# Designing a minibinder against cobyrinic acid a,c-diamide synthase

The target was cobyrinic acid a,c-diamide synthase from Cyanophyceae.

Target sequence: MIISFNNLKGGCGKSTSSVHICRYLLDKGYLVALVDSDSQATSSRWMEQLNEGIVKPKVFRLTDPDLIIDELPLIARNMDYTIIDGAGGLAEVQRATLLLADVVLIPIQPSFLDIDASEEMIKAVRRARTIRNGLPLAYTFLTRIVPNTLLLKDSLEFLKTFEDVPLLSTVIPQRQIAADVMGQGYTLFDEKSRPAKDLVKAYTNLFREVLDGSSHHSPS

Starting binder sequence: SIEERIRQVEEALSAVDNASFDYQKPAFDFEDDYLERNAAGELSDEENEEALEIIAVLKEIQHQFFGASDALYELLIELREEARQ

The predicted pose of the binder on its target:
Amino acid sequence: MIISFNNLKGGCGKSTSSVHICRYLLDKGYLVALVDSDSQATSSRWMEQLNEGIVKPKVFRLTDPDLIIDELPLIARNMDYTIIDGAGGLAEVQRATLLLADVVLIPIQPSFLDIDASEEMIKAVRRARTIRNGLPLAYTFLTRIVPNTLLLKDSLEFLKTFEDVPLLSTVIPQRQIAADVMGQGYTLFDEKSRPAKDLVKAYTNLFREVLDGSSHHSPS
Amino acid sequence: SIEERIRQVEEALSAVDNASFDYQKPAFDFEDDYLERNAAGELSDEENEEALEIIAVLKEIQHQFFGASDALYELLIELREEARQ
């Protein structure tokens, strides 16, 4: 099963989400690959920096669209799950991953610019679905709690209009602890503080929402 | 050759997408700062109006990057299909 995290905006939690779904699946005993397609290499560097004894996926770095097309299916054949940390922006690599992914997850912060970018990402998913006869499955999810009720309300109403790319109910807050654990060679699953445990619970709820909702497409 | 045209369009697309990505960080940083300050009640009515005018320009520039990227990607698909014939 190929799961891709895609967004046009950088720094919206794609790499953090990608790293943590890998750990979640590894802890359940699955064979997992991580494909880092982002120019910043954040997720692959995170895996390289993990302290001894921390379980990690098989890591690949594919930033060329031709390599994505040629190698990603071969990687996925050998794995239960292949997680793609998507390129930032509307890169050709990101478009290639939409032609291969089974599930696409689109992290969104409620903002004027990010809502605009999310619509472009949804258009790209719809173009891929035309070519692939209805694939990928795609979902949006919020990565930040915004206290401005009008912007948040308008963003929720807008995102809910995309019935073909549903908004997931789980919200992932942005917390400094996610950056801190990376710098320390840990994941959030390895950190015992209350902020880390709360964020692990949010990610666990997100991953269950996705995997239970999409399990009928690639259970084995 | 058709192959040389494909490489030239790939380079143009990469240049546009890289510029778009580099543009995003400062644009989103400006908006994020505005959203935080507005939520905290730290902006006067004048400061809020000025920030929204800037965000409208940033959104328009983002649309232009998306349009340029989409146009180049569509051209690239057409050239690749032609090369397969």

All structures and binding effects described here were computed, and none was measured.

## Variant 1

Replacing Tyr73 with Trp, in the binder's second helix, gave a variant that ranked level with the starting design, which remained the reference. Tyrosine had packed against target Arg95, whereas tryptophan only grazed Arg127. Binder Phe21 meanwhile picked up target Gly89, which may have offset the loss.

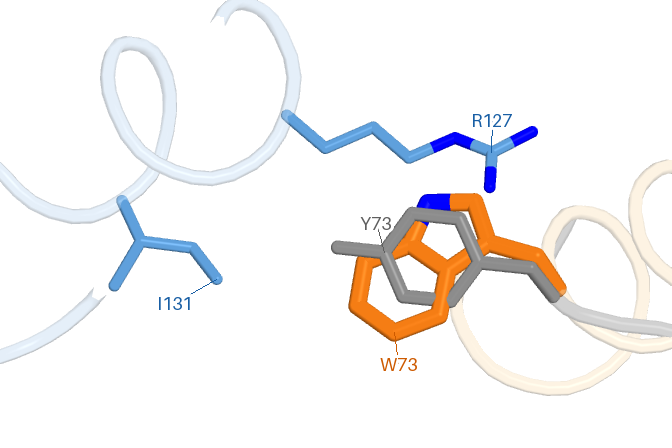
Tyr73 to Trp near target Arg127 and Ile131, with the old binder superposed on the new pose, the old side chain gray, the new one orange and target residues blue. Dashes in these pictures mark polar contacts in a single prediction; only those that persist from model to model count as bonds in the text.

## Variant 2

With Glu31 to Leu, in the first helix, the binder ranked far worse. The glutamate had nestled against the target's Ser111 to Leu113 stretch, hydrogen bonding to Ser111 and the backbone of Phe112 and Leu113. Leucine's side chain cannot accept hydrogen bonds, which probably explains why no reliable pose emerged.

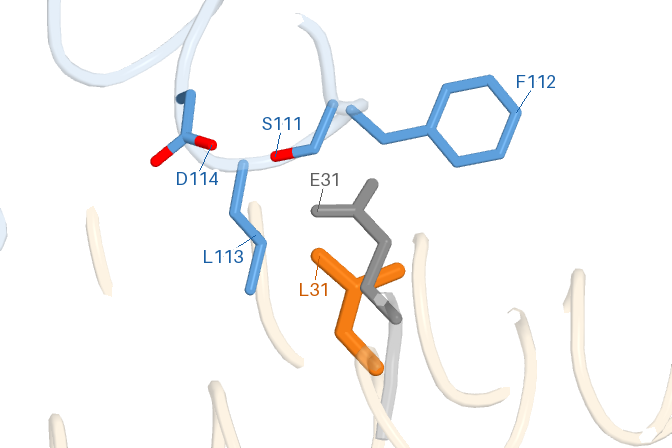
Glu31 to Leu beside target Ser111, Phe112, Leu113 and Asp114.

## Variant 3

Leu13 to Tyr, also in the first helix, underperformed in silico. Like leucine, tyrosine packed on target Glu92, and it added hydrogen bonds to that residue's backbone and to Arg95. The contacts alone do not explain the decline.

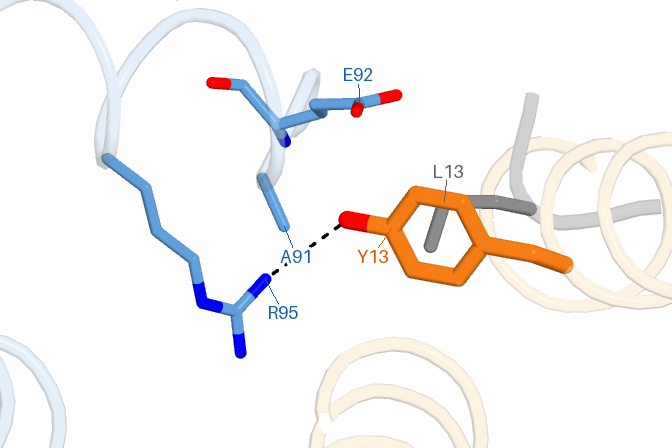
Leu13 to Tyr with target Ala91, Glu92 and Arg95.

## Variant 4

This variant paired Gln62 to Asp with Asp70 to Gly, both in the second helix, and ranked far worse. Gln62 had hydrogen bonded to target Asp116 and the Leu113 backbone, while Asp70 had formed salt bridges with Arg95 and Arg127. The complex could no longer be modelled with confidence. An acid facing Asp116, the lost salt bridges and a helix-weakening glycine were all plausible causes.

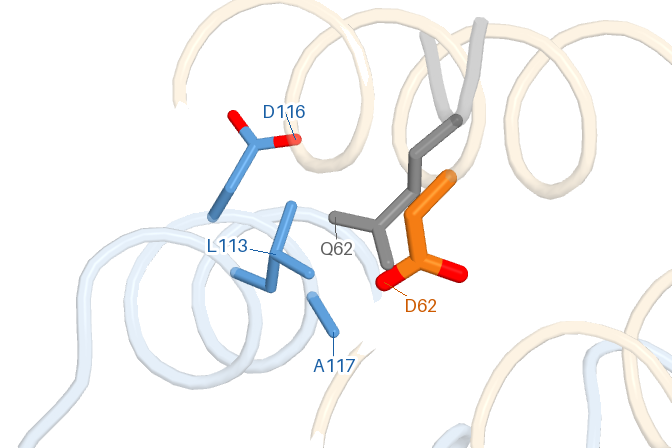
Gln62 to Asp near target Leu113, Asp116 and Ala117, with the variant superposed on the earlier pose.

## Variant 5

Glu31 to Asp outperformed the reference in silico and took its place. The shorter acid kept the packing and hydrogen bonds to target Ser111, Phe112 and Leu113. Binder Tyr34 and Leu35 now also packed on Phe112, and Asp70 paired with target Lys123. Shortening the side chain may have drawn the first helix closer while preserving the carboxylate that leucine lacked.

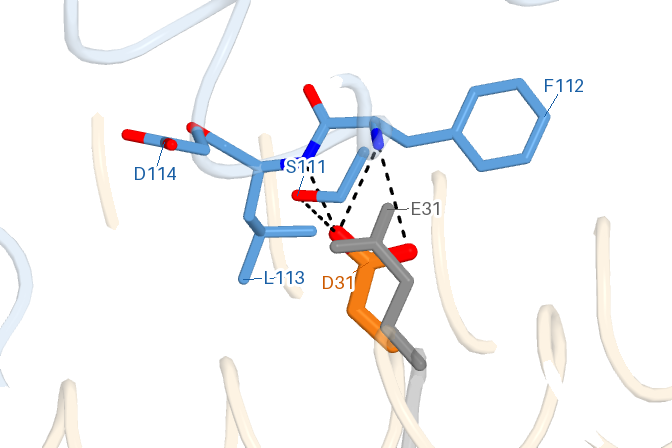
Glu31 to Asp beside target Ser111, Phe112, Leu113 and Asp114.

## Variant 6

Combining His63 to Ala with Asp70 to Lys in the second helix made the binder underperform by a wide margin in silico. Alanine could not reproduce histidine's hydrogen bond to target Asp116, and lysine put a positive charge where aspartate had paired with Lys123 and Arg127. No trustworthy pose was found. The charge reversal seemed the likelier cause, though it was not tested alone.

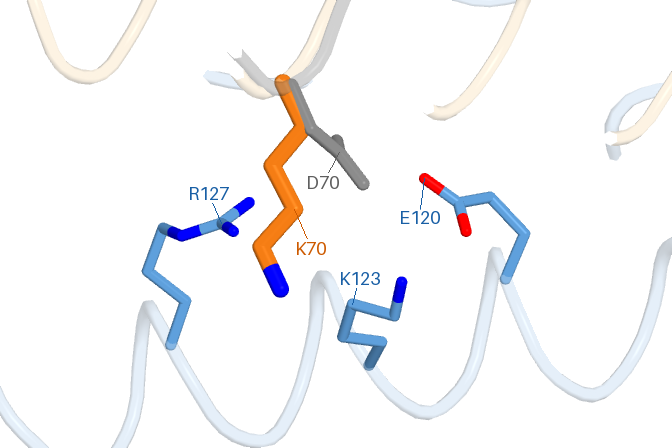
Asp70 to Lys near target Glu120, Lys123 and Arg127, with the variant superposed on the earlier pose.

## Variant 7

Together, Phe28 to Trp, Ile55 to Leu and His63 to Asp left the ranking essentially unchanged, and none was kept. In the first helix, the larger ring retained target Lys9 and Leu113, left Asp114 and reached Leu8 and Gly89. In the second, Leu55 covered Phe112 as isoleucine had. Asp63 traded a hydrogen bond to Asp116 for a like-charge approach, but binder Lys59 formed a salt bridge there. Gains and losses may have cancelled.

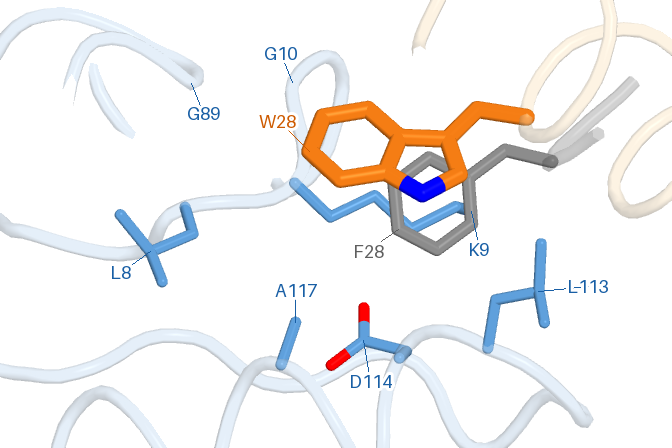
Phe28 to Trp among target Leu8, Lys9, Gly89, Leu113 and Asp114.

## Variant 8

The variant carrying Tyr73 to Lys ranked worse. In the reference, the ring lay against target Arg95 and Arg127. Lysine still touched Arg127 but brought a positive charge near both arginines, and binder Lys59 and Gln62 lost their hold on Asp116. Repulsion would explain why lysine cost something where uncharged tryptophan had not.

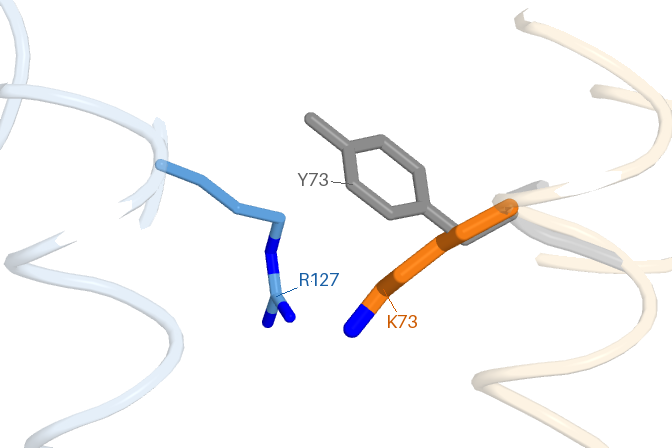
Tyr73 to Lys beside target Arg127, with the old binder superposed on the new pose.

## Variant 9

Phe21 to Arg, made along with Phe28 to Trp and His63 to Asp, ranked better, and all three entered the reference. In the first helix, Phe21 had rested on the target's loop at Gly88 and Gly89. Arginine stayed on Gly89 and hydrogen bonded to the Leu90 backbone, a natural partner for a long donor. Trp28 again exchanged Asp114 for Leu8, and Asp63 again sat near the like charge of Asp116. Comparison with variant 7 pointed toward Arg21, although that variant also differed at position 55.

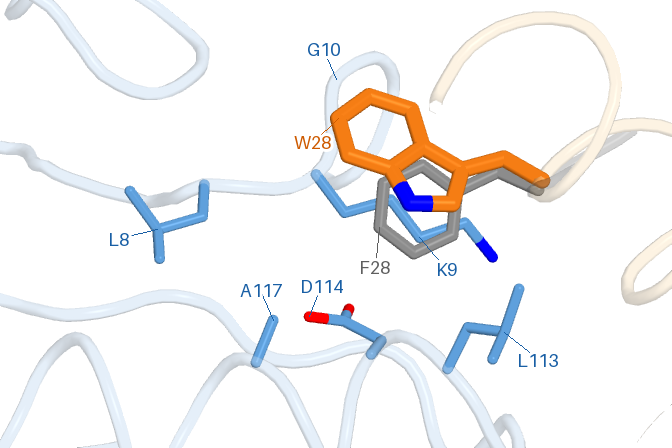
Phe28 to Trp among target Leu8, Lys9, Leu113 and Asp114.

## Variant 10

A binder with Leu13 to Phe, Gln62 to Tyr and Glu74 to Trp underperformed in silico. Phe13 kept target Glu92 but lost leucine's contact with Arg95. Tyr62 packed on Leu8 and Ala117 in place of glutamine's hydrogen bonds to Leu113 and Asp116. Trp74, in the second helix, lay against Arg127 and Ile131, giving up a salt bridge to that arginine. The added packing apparently did not repay the lost polar contacts.

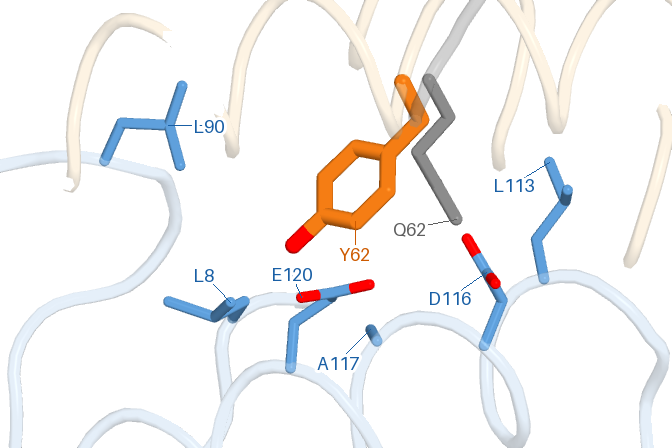
Gln62 to Tyr among target Leu8, Leu113, Asp116 and Ala117.

## Variant 11

On its own, Ile55 to Leu ranked about the same as the reference and was not retained. Either isomer packed on target Phe112, and nearby binder Lys59 gained contact with that ring as Tyr34 lost it. The site seemed to accept either hydrophobic shape.

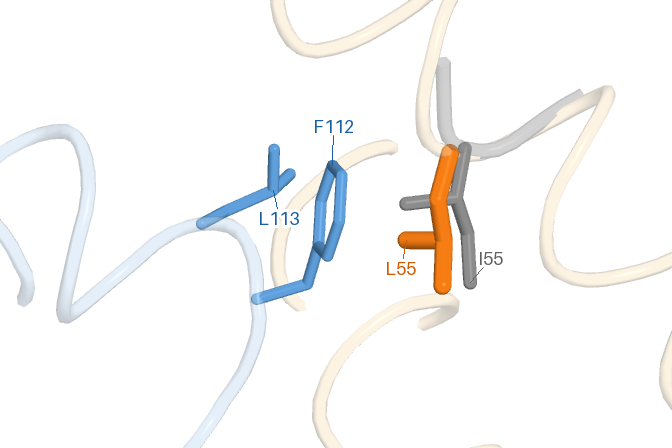
Ile55 to Leu beside target Phe112 and Leu113.

## Variant 12

Leu13 to Ala plus Leu35 to Met, both in the first helix, ranked worse. Methionine extended leucine's contact with target Ser111 to Phe112 and Leu151, but alanine no longer reached Glu92 or Arg95. Binder Asp17 also lost its salt bridge to Arg95, and Arg21 came away from Gly89 and Leu90. Trimming Leu13 may have loosened this end of the helix, though the replacements were not separated.

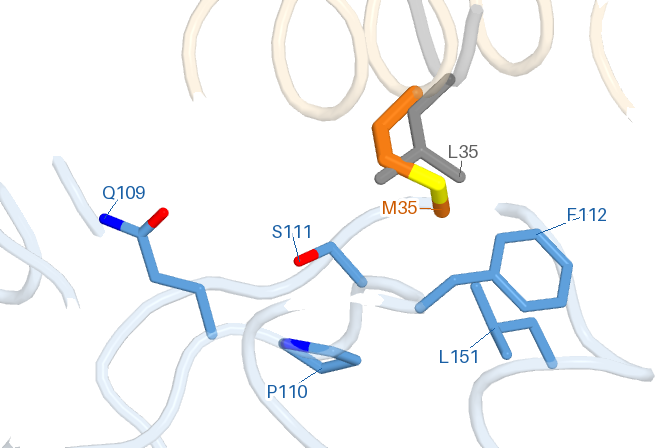
Leu35 to Met near target Ser111, Phe112 and Leu151.

## Variant 13

With Asp17 to Glu, Phe65 to Val and Tyr73 to Phe, the design ranked far worse. Glu17, in the first helix, kept target Leu90 and the Arg95 salt bridge and reached Ala91, but approached the negative Glu92. Position 65, in the second helix, only brushed Leu90 before and after. Phe73 held Arg95 but lost Arg127. Binder Asp31 also stopped packing on Phe112. No single change clearly accounted for so large a drop.

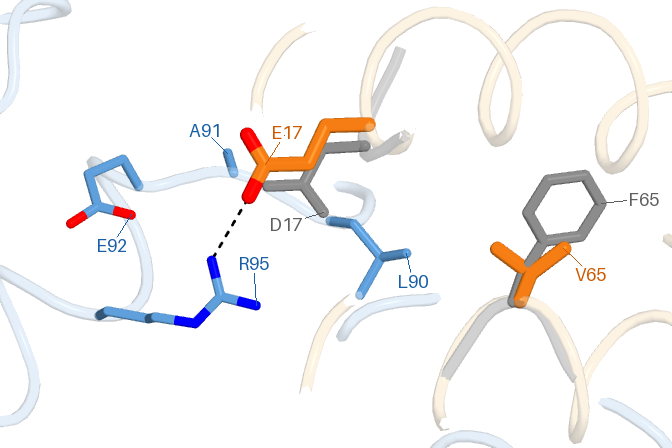
Asp17 to Glu and Phe65 to Val with target Leu90, Ala91, Glu92 and Arg95.

## Variant 14

The second-helix replacements Leu52 to Tyr and Gln62 to Asn together underperformed in silico. Leucine had packed on target Phe112, whereas tyrosine found no consistent partner. Asparagine kept the amide but merely skimmed Leu113, probably being too short for glutamine's hydrogen bonds to that backbone and Asp116. Either loss could have mattered.

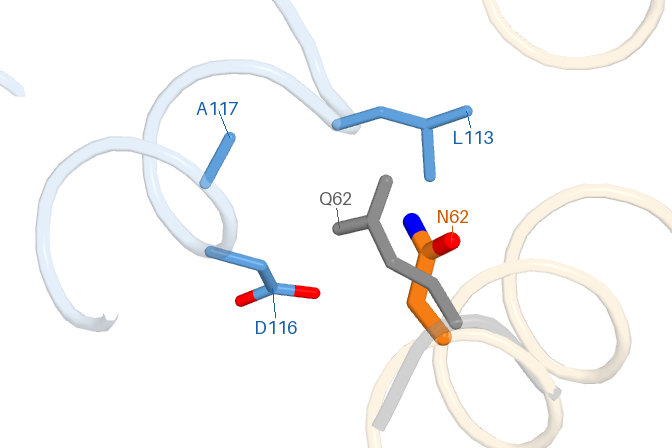
Gln62 to Asn near target Leu113, Asp116 and Ala117.

## Variant 15

Ser20 to Ala and Ala39 to Glu, both in the first helix, jointly outperformed the reference in silico and were kept. Position 20 hardly met target Leu90 in either form, though alanine generally favors a helix. Ala39 had only grazed Val146, but glutamate packed on Pro147 and hydrogen bonded to the Asn148 backbone. Binder Asn38 gained a hydrogen bond to Thr149, and Leu35 packed on Phe112 and Leu152. Engaging this loop plausibly explained the gain, although Glu39 was not tested alone.

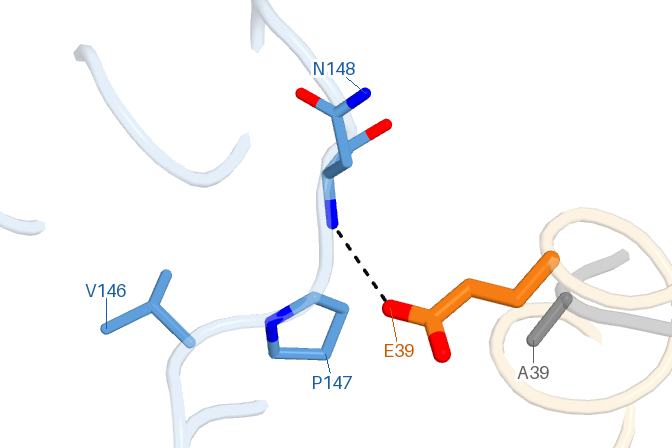
Ala39 to Glu beside target Val146, Pro147 and Asn148.

## The best design

Variant 15 was the best overall and ranked far better than the start, with a confidently predicted interface. It carried Ser20 to Ala, Phe21 to Arg, Phe28 to Trp, Glu31 to Asp, Ala39 to Glu and His63 to Asp.

Final binder sequence: SIEERIRQVEEALSAVDNAARDYQKPAWDFDDDYLERNEAGELSDEENEEALEIIAVLKEIQDQFFGASDALYELLIELREEARQ

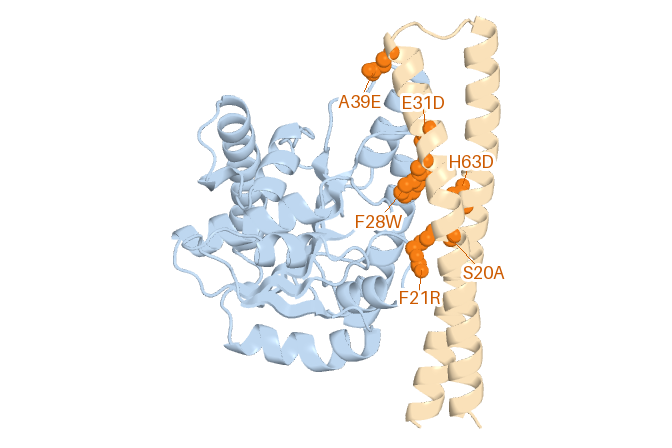
The final complex, with the target pale blue, the binder pale orange and side chains that differ from the start as orange spheres.

## What this target wants from a binder

The predictions favored an acid at binder position 31, preferably Asp, hydrogen bonding to the target's Ser111 to Leu113 stretch. Around it, binder Tyr34, Leu35, Leu52, Ile55 and Leu58 covered target Phe112 and Leu113, while the rings of Trp28 and Phe66 packed on Leu8 and Ala117. Long polar side chains at 21 and 39 reached target backbone, and Gln62 spanned Leu113 and Asp116, though their individual worth was not isolated.

The favored designs also met the target's basic residues with acids: Asp17 at Arg95, Asp32 at Lys9 and Arg144, and Asp70 and Glu74 at Arg127. They kept leucine at 13 and an aromatic at 73.

The clearest things to avoid were leucine at 31, tyrosine at 13 and lysine at 73. Every variant that altered Gln62 or Asp70 also ranked worse, always alongside other replacements, so the predictions favored leaving both in place.